Interviewer: A phenylalanine stands out among the alanines and glycines of one helix in our target, ribonuclease VapC from the Terrabacteria group. A 93-residue minibinder is modelled against that surface.

The target sequence is: MAVLIDTSVFVAVERGSCSLAEFIRPDQRYALSVVTAAELLHGVHRASGRREQDRSAFVEGLLAGFGTVPLDLTIARAYARISAELAAAGTPVDANDLWIAATAVARGLEVLALDGDFDRIPGVRRIGLPG

The starting binder is: MKLRLFDFEFDEKARKRASGRREYEFELSSDYKIKAVSFKLNGRYVLNLFLTRDGEAVLVFTETSKKPFSKSDVEKIVDEIYEKYLKRYLEEE

Computed backbone of the complex, before any changes:
């Protein structure tokens, strides 16, 4: 069973506030959603000059080191169901977080994330920083 | 750790844009190694460290630099990552 790493973890690593090794266990599989990949790449395109060069190298280094989980119809079905449940409960959630959550739920994955936004989404098991 | 690099869709376009690829391998135990991969991309140098076992790999470290990573640089980084983060998991009793 794999763990889906959220964008918040990679942002913290990029800032130098923690090391990727702090999150990684040798007996655990890790992946990222294609939505997280899109968020990181969007951040590259939003930057310019030296910042763009640094961010591009970081992001491409990560993408070379992790597999991605693509979106498919199974994930879309989970998205639709969870979205309807959240709407009925009056619980607003960012669309990208919802796609990441739908990926995790559809594929039976836990989500490694640094904030608690995922805790409000039905069916998501979030894990955080050790310690 | 059950995932292999082949179990994920790899971005072959990004791999083809990279140049100056260097690889080093460091034995940590009878079961585990560190594979260090460095390459140049977009005017920067990237160092990735993979913890590997039986053809499976997980990325445990990534860093970028304006200057190439020498073998000595890689050795120091591998030692630090092993001692600080990996040793406790790999010295199972």
């Amino acid at each position: 069973m794999a763990v889906l790493i959220d964008t918040s973890v990679f942002v913290a690593v990029e800032r130098g506030s923690c090391s990727l090794a702090e999150f990684i266990r040798p007996d655990q599989r890790y992946a990222l959603s294609v939505v997280t990949a899109a968020e990181l790449l969007h951040g590259v395109h939003r930057a310019s000059g030296r910042r763009e060069q640094d961010r591009s190298a970081f992001v491409e280094g990560l993408l070379a080191g992790f597999g991605t989980v693509p979106l498919d119809l199974t994930i879309a079905r989970a998205y639709a169901r969870i979205s309807a449940e959240l709407a009925a409960a009056g619980t607003p959630v960012d669309a990208n977080d919802l796609w990441i959550a739908a990926t995790a739920v559809a594929r039976g994955l836990e989500v490694l994330a640094l904030d608690g936004d995922f805790d409000r989404i039905p069916g998501v098991r979030r894990i955080g920083l050790p310690g | 750790m059950k995932l292999r690099l082949f179990d994920f869709e790899f971005d072959e376009k990004a791999r083809k844009r990279a140049s100056g690829r260097r690889e080093y391998e460091f034995e940590l135990s009878s079961d585990y190694k560190i594979k260090a991969v460095s390459f140049k991309l977009n005017g920067r140098y990237v160092l990735n460290l993979f913890l590997t076992r039986d053809g499976e790999a997980v990325l445990v470290f990534t860093e970028t630099s304006k200057k190439p990573f020498s073998k000595s640089d890689v050795e120091k980084i591998v030692d630090e990552i092993y001692e600080k983060y990996l040793k406790r998991y790999l010295e199972e009793e």

How do they meet?

Designer: The binder's strands lie across the target helix carrying that residue, Phe58, and reach the target's Leu20 to Pro26 stretch. Every structure and outcome here is a computed prediction, with nothing measured in a lab. Each mutant is compared with the parent, the best design so far, and its changes carry forward only if it improves on that parent.

Interviewer: Take N42R/L59Y. The binder's loop residue Asn42 touches target Gln53 and hydrogen-bonds to Ser56, while Leu59, on strand 4, rests against target Leu20, Leu62, Gly65 and Phe66. What happens?

Designer: Predicted binding is greatly reduced, and no reliable pose emerges. Tyrosine may be too bulky for that hydrophobic patch, or arginine may disturb the loop. The two effects cannot be separated.

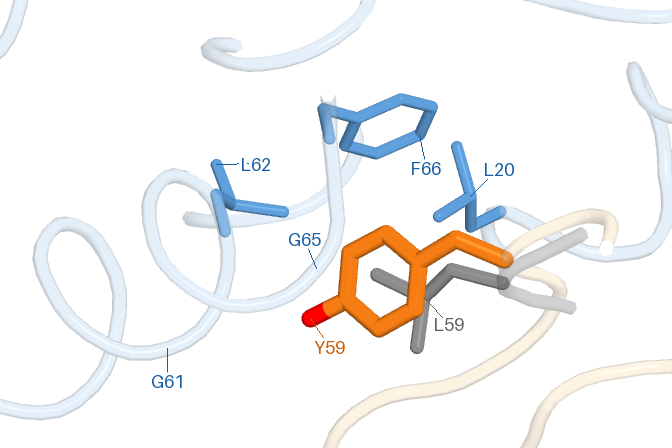
Binder change L59Y is shown with the old side chain gray, the new one orange, and target residues including Leu20, Leu62 and Phe66 blue. The close-ups each come from a single predicted structure, whose polar contacts are dashed; the text goes by what most predictions agree on, which may be fewer bonds.

Interviewer: What about Y32N/R44S? Binder Tyr32, in a loop, lies against target Pro26. Arg44, on strand 3, touches target Ala57, hydrogen-bonds to Gln53 and forms a salt bridge with Asp54.

Designer: This mutant is predicted to bind worse, and its placement is uncertain. Serine has neither arginine's reach nor its charge, a plausible cause, though losing the tyrosine ring could also matter.

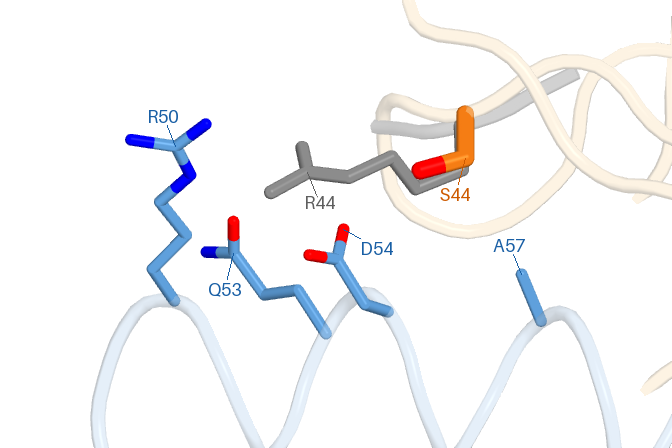
R44S is shown beside target Arg50, Gln53, Asp54 and Ala57.

Interviewer: M1R/L3F alters the binder's opening loop, where Met1 has no stable contact and Leu3 grazes target Ala2 and Arg29. How does it fare?

Designer: Predicted binding is essentially unchanged. Arg1 finds no lasting partner, and Phe3 settles against target Ala2 and Leu109, a peripheral contact that seems to add little.

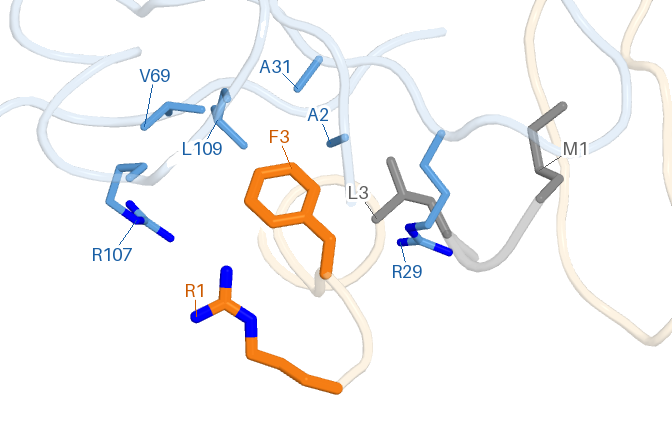
M1R/L3F is shown near target Ala2, Arg29 and Leu109, with the old binder overlaid on the new pose.

Interviewer: And F50G/L59I? Binder Phe50, on strand 3, covers target Gly65, and Leu59 sits in its hydrophobic patch.

Designer: The pair is predicted to be harmful, leaving no dependable pose. A target glycine lets a ring lie close to the backbone, so removing Phe50 may leave a gap. Glycine also tends to weaken strands, but the isoleucine could share the blame.

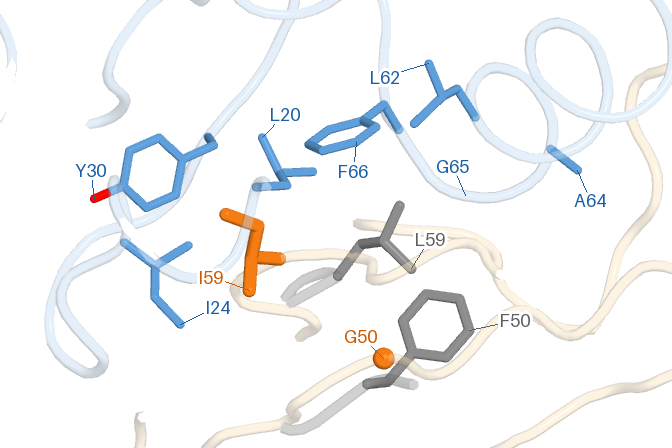
F50G/L59I is shown with target Leu20, Leu62, Gly65 and Phe66.

Interviewer: In M1K/I81V, the binder changes at the unengaged Met1 and at Ile81, on helix 2, which brushes target Ser19 and Ala21. What follows?

Designer: It is predicted to be harmless. Lys1 stays free and Val81 just reaches target Ala21. Elsewhere, binder Glu9 gains a backbone hydrogen bond to target Thr68 while other contacts fall away, so the shifts may cancel.

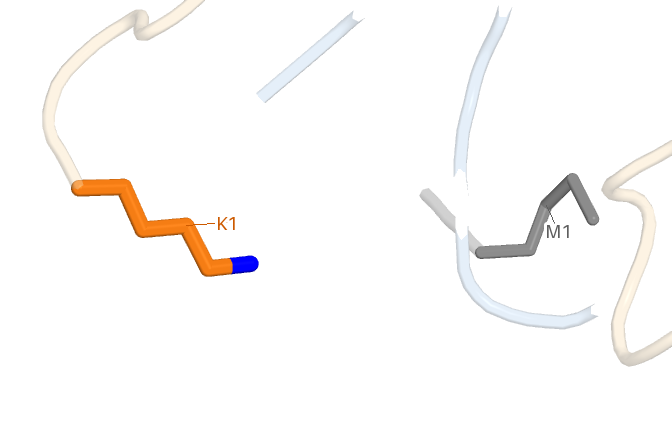
M1K is shown with the old binder overlaid on the new pose and no target residue close enough to draw.

Interviewer: D11K/L59S reverses the charge of binder Asp11, a loop residue with no regular partner, and puts serine where Leu59 meets the hydrophobic patch. What is predicted?

Designer: Predicted binding is about unchanged. Ser59 keeps target Gly65 and Phe66 but gives up Leu20 and Leu62. Unless the still unpartnered Lys11 compensates, leucine's full reach appears dispensable. The earlier losses may reflect ill-fitting shapes at 59, or the accompanying changes.

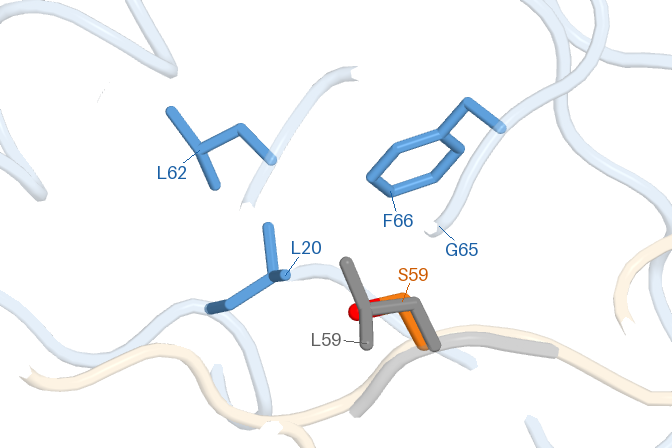
L59S is shown facing target Leu20, Leu62, Gly65 and Phe66.

Interviewer: What does T64V do? Binder Thr64, on strand 4, touches target Ala57 and Phe58.

Designer: It is predicted to be helpful, and this mutant becomes the parent. Val64 touches the same residues, and binder Ala14 now meets target Glu60. Valine keeps threonine's branched shape with a methyl in place of the hydroxyl, which probably suits the nonpolar alanine and phenylalanine better.

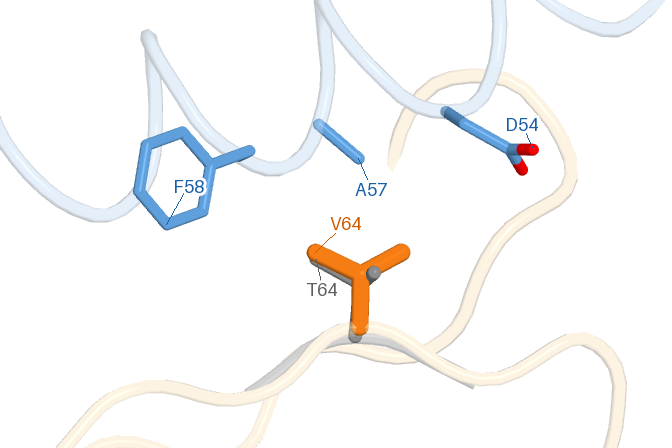
T64V is shown against target Asp54, Ala57 and Phe58.

Interviewer: How about E9P, at a binder loop position with no consistent target contact?

Designer: That change is predicted to be harmless. Pro9 also stays clear of the target, and the loop apparently tolerates a stiffer backbone.

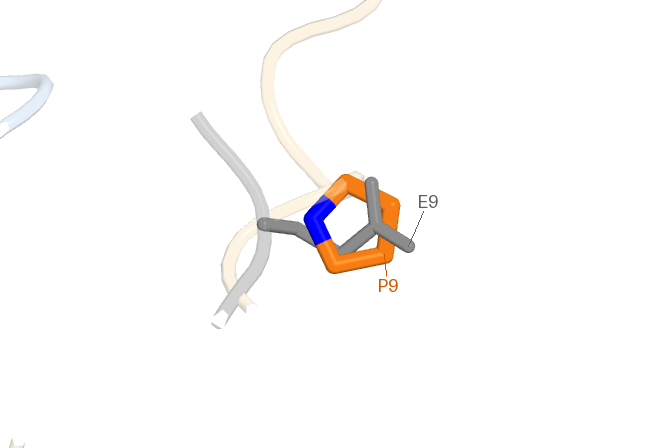
E9P is shown with no target residue near enough to draw.

Interviewer: Consider R17K/V60A. Binder Arg17, on helix 1, skims target Glu60. Val60, on strand 4, touches target Ile24 and shares a backbone hydrogen bond with Ala21.

Designer: The mutant is predicted to bind far worse, with no trustworthy pose. Alanine can make the same backbone bond, so I suspect lost side-chain packing around target Ile24, although the lysine's part is not isolated.

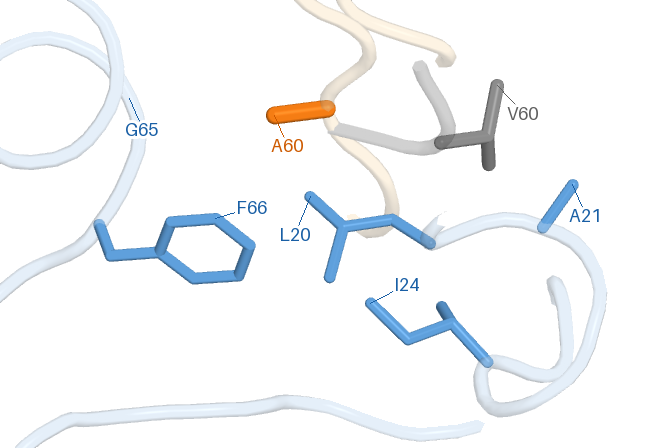
V60A is shown with target residues including Leu20, Ala21 and Ile24.

Interviewer: K13Y/A14L lies in the binder's helix 1. Lys13 has no settled contact, and Ala14 touches target Glu60. What comes of it?

Designer: Predicted binding is greatly improved, making this the parent, with T64V retained. Tyr13 now lies against target Glu60, while Leu14 only brushes Glu60 and Ala64. Binder Met1, Phe6 and Thr62 gain contacts with target Arg107, Gly65 and Leu62, respectively, and binder Asp11 no longer sits near the like-charged Glu60. Broader packing and less repulsion may explain the gain, but neither change earns the credit alone.

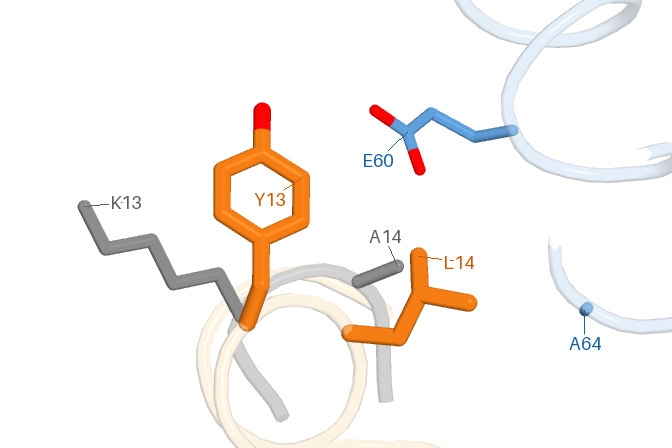
K13Y/A14L is shown beside target Glu60 and Ala64.

Interviewer: What of L51V/Y85F? Binder Leu51, on strand 3, meets target Pro26, and Tyr85, on helix 2, lies over target Ser19, Ala21 and Glu22.

Designer: Together they are predicted to be harmful. Both new residues keep those partners, but some contacts elsewhere disappear, including binder Val58 with target Ile24. The tyrosine hydroxyl may suit its partly polar surroundings, or the shorter valine may loosen nearby packing.

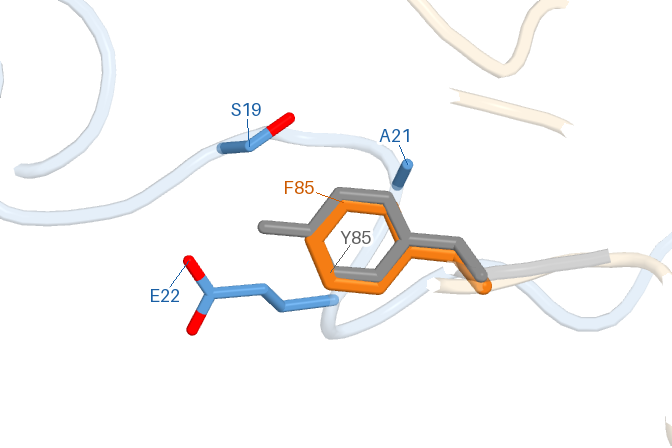
Y85F is shown over target Ser19, Ala21 and Glu22.

Interviewer: L41W enlarges binder Leu41, which touches target Glu60 from strand 2. Does it matter?

Designer: Predicted binding is practically unchanged. Trp41 spreads across target Ser56, Ala57 and Glu60, but binder Tyr13 loses its Glu60 contact. The two rings may compete for the same surface.

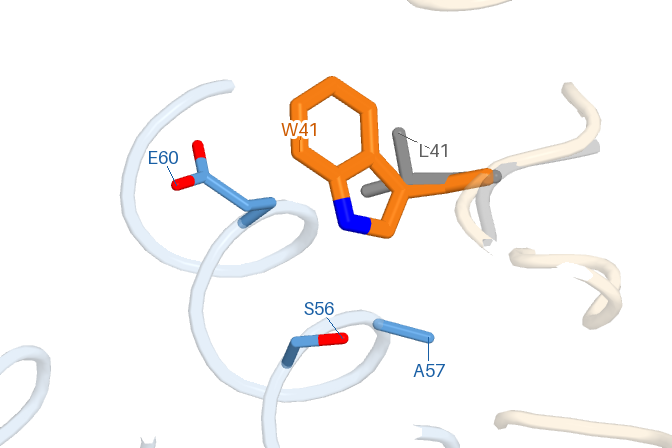
L41W is shown alongside target Ser56, Ala57 and Glu60.

Interviewer: F8M/F10L replaces two binder loop rings, neither in steady contact with the target in this parent. What is the outcome?

Designer: Predicted binding is reduced. Met8 makes no lasting contact, Leu10 grazes target Ala64, and binder Phe6 leaves target Gly65. Direct contacts explain little here; perhaps the rings hold the loop in shape.

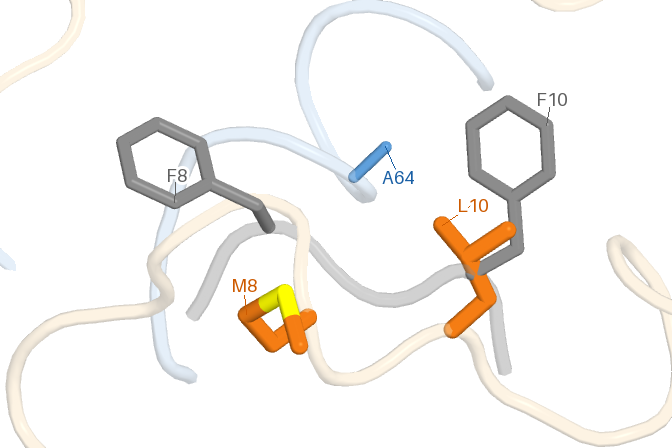
F8M/F10L is shown near target Ala64.

Interviewer: And Y13F/V64M? Binder Tyr13 rests on target Glu60, and Val64 on target Ala57 and Phe58.

Designer: This one is predicted to bind worse. Phe13 still meets Glu60, whereas Met64 touches target Asp54 and Ala57 and loses Phe58. A long, flexible chain may fit there less well than compact valine, though the missing hydroxyl at 13 could contribute.

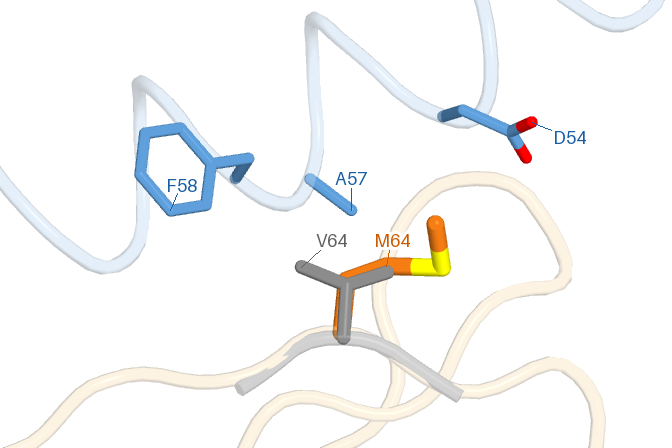
V64M is shown with target Asp54, Ala57 and Phe58.

Interviewer: L3I returns to the binder's opening loop, where Leu3 now lightly touches target Ala2 and Val69. What happens?

Designer: It is predicted to be harmless. Ile3 holds no regular contact, suggesting that those light touches contribute little.

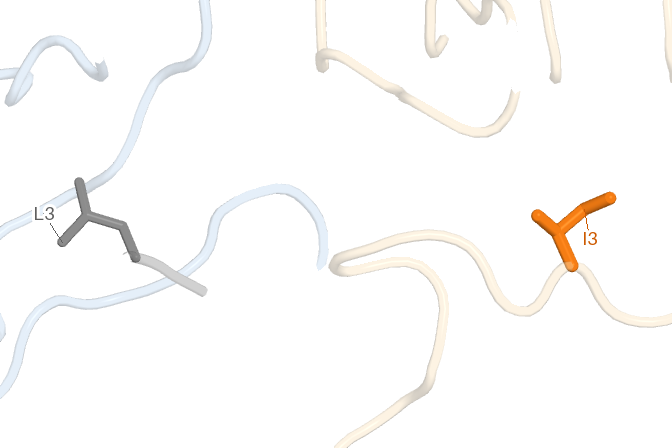
L3I is shown with the old binder superimposed on the new pose and no target residue within drawing range.

Interviewer: V58I adds a carbon to binder Val58, which meets target Ile24 and Tyr30 from strand 4. How does that go?

Designer: Predicted binding stays about unchanged. Ile58 keeps both partners and also reaches target Pro26. There seems to be room for the extra carbon but little reward.

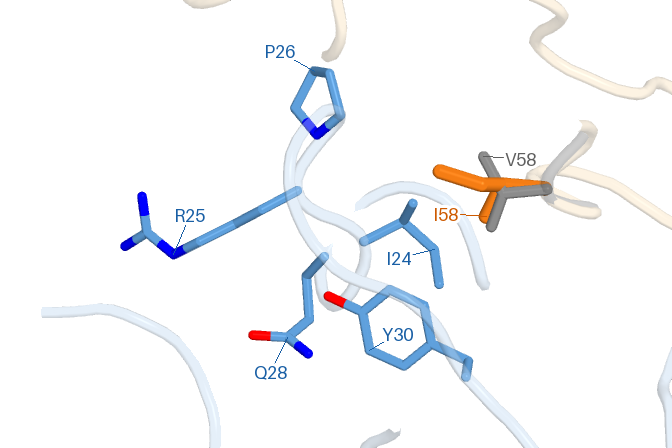
V58I is shown among target residues including Ile24, Pro26 and Tyr30.

Interviewer: What about L3Y, placing a ring where binder Leu3 skims target Ala2 and Val69?

Designer: The change is predicted to be harmless. Tyr3 finds no stable partner. With phenylalanine and isoleucine also tolerated, this position looks permissive.

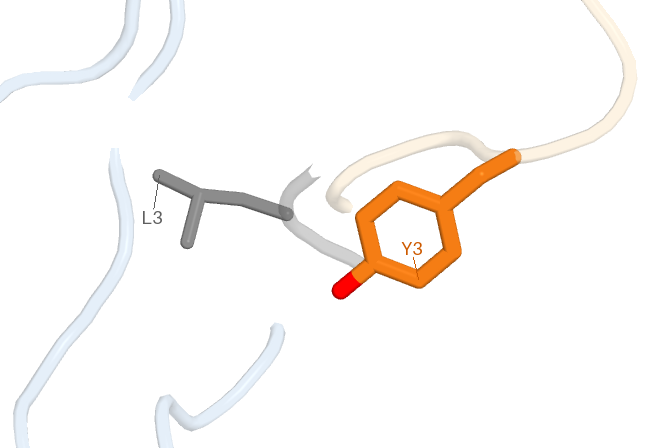
L3Y is shown with the old binder laid over the new pose and no target residue close enough to include.

Interviewer: V60M lengthens binder Val60, the residue touching target Ile24 and backbone-bonded to Ala21. What is the effect?

Designer: It is predicted to be very harmful. Met60 keeps the bond and the Ile24 contact and also presses on Ala21, while binder Arg44 loses its packing against target Asp54. Those contacts hardly explain so large a drop. Since the alanine mutant also fares badly, valine's size and strand-favoring branched shape may both matter.

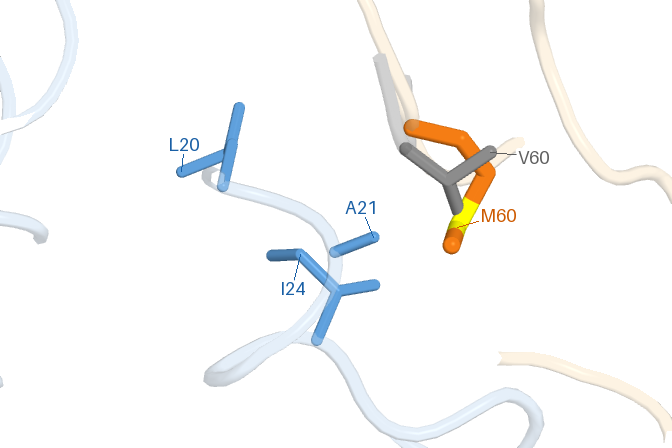
V60M is shown next to target Leu20, Ala21 and Ile24.

Interviewer: Which design comes out best overall?

Designer: The one carrying K13Y/A14L/T64V, which is predicted to bind far better than the start and has a confidently modelled interface.

Its sequence is: MKLRLFDFEFDEYLRKRASGRREYEFELSSDYKIKAVSFKLNGRYVLNLFLTRDGEAVLVFTEVSKKPFSKSDVEKIVDEIYEKYLKRYLEEE

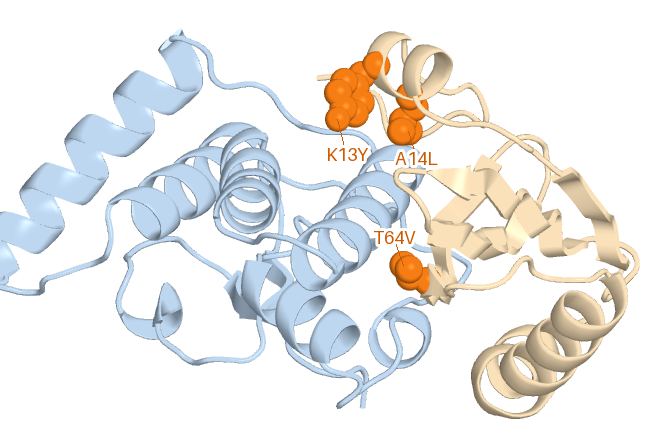
The whole final complex is shown with the target pale blue, the binder pale orange, and the K13Y/A14L/T64V side chains as orange spheres.

Interviewer: So what does this target want from a binder?

Designer: The predictions favor compact, branched, nonpolar side chains on the binder's strand 4: Val60 against target Ile24, with its backbone bonded to Ala21, and Val64 against target Ala57 and Phe58. Binder position 58 accepts valine or isoleucine. On helix 1, they favor the aromatic Tyr13 and nonpolar Leu14 as a pair near target Glu60.

With less certainty, because the evidence comes from paired changes, they favor keeping the binder's positive Arg44 opposite target Asp54, Phe50 over target Gly65, Tyr32 and Leu51 by target Pro26, Tyr85 by target Glu22, and the binder's loop rings at 8 and 10.

They argue against methionine at binder position 60, and probably against alanine there or methionine at 64. Position 59 appears to tolerate serine, while tyrosine and isoleucine remain suspect. Extra bulk at 3, 41 or 58 can add contacts without improving predicted binding.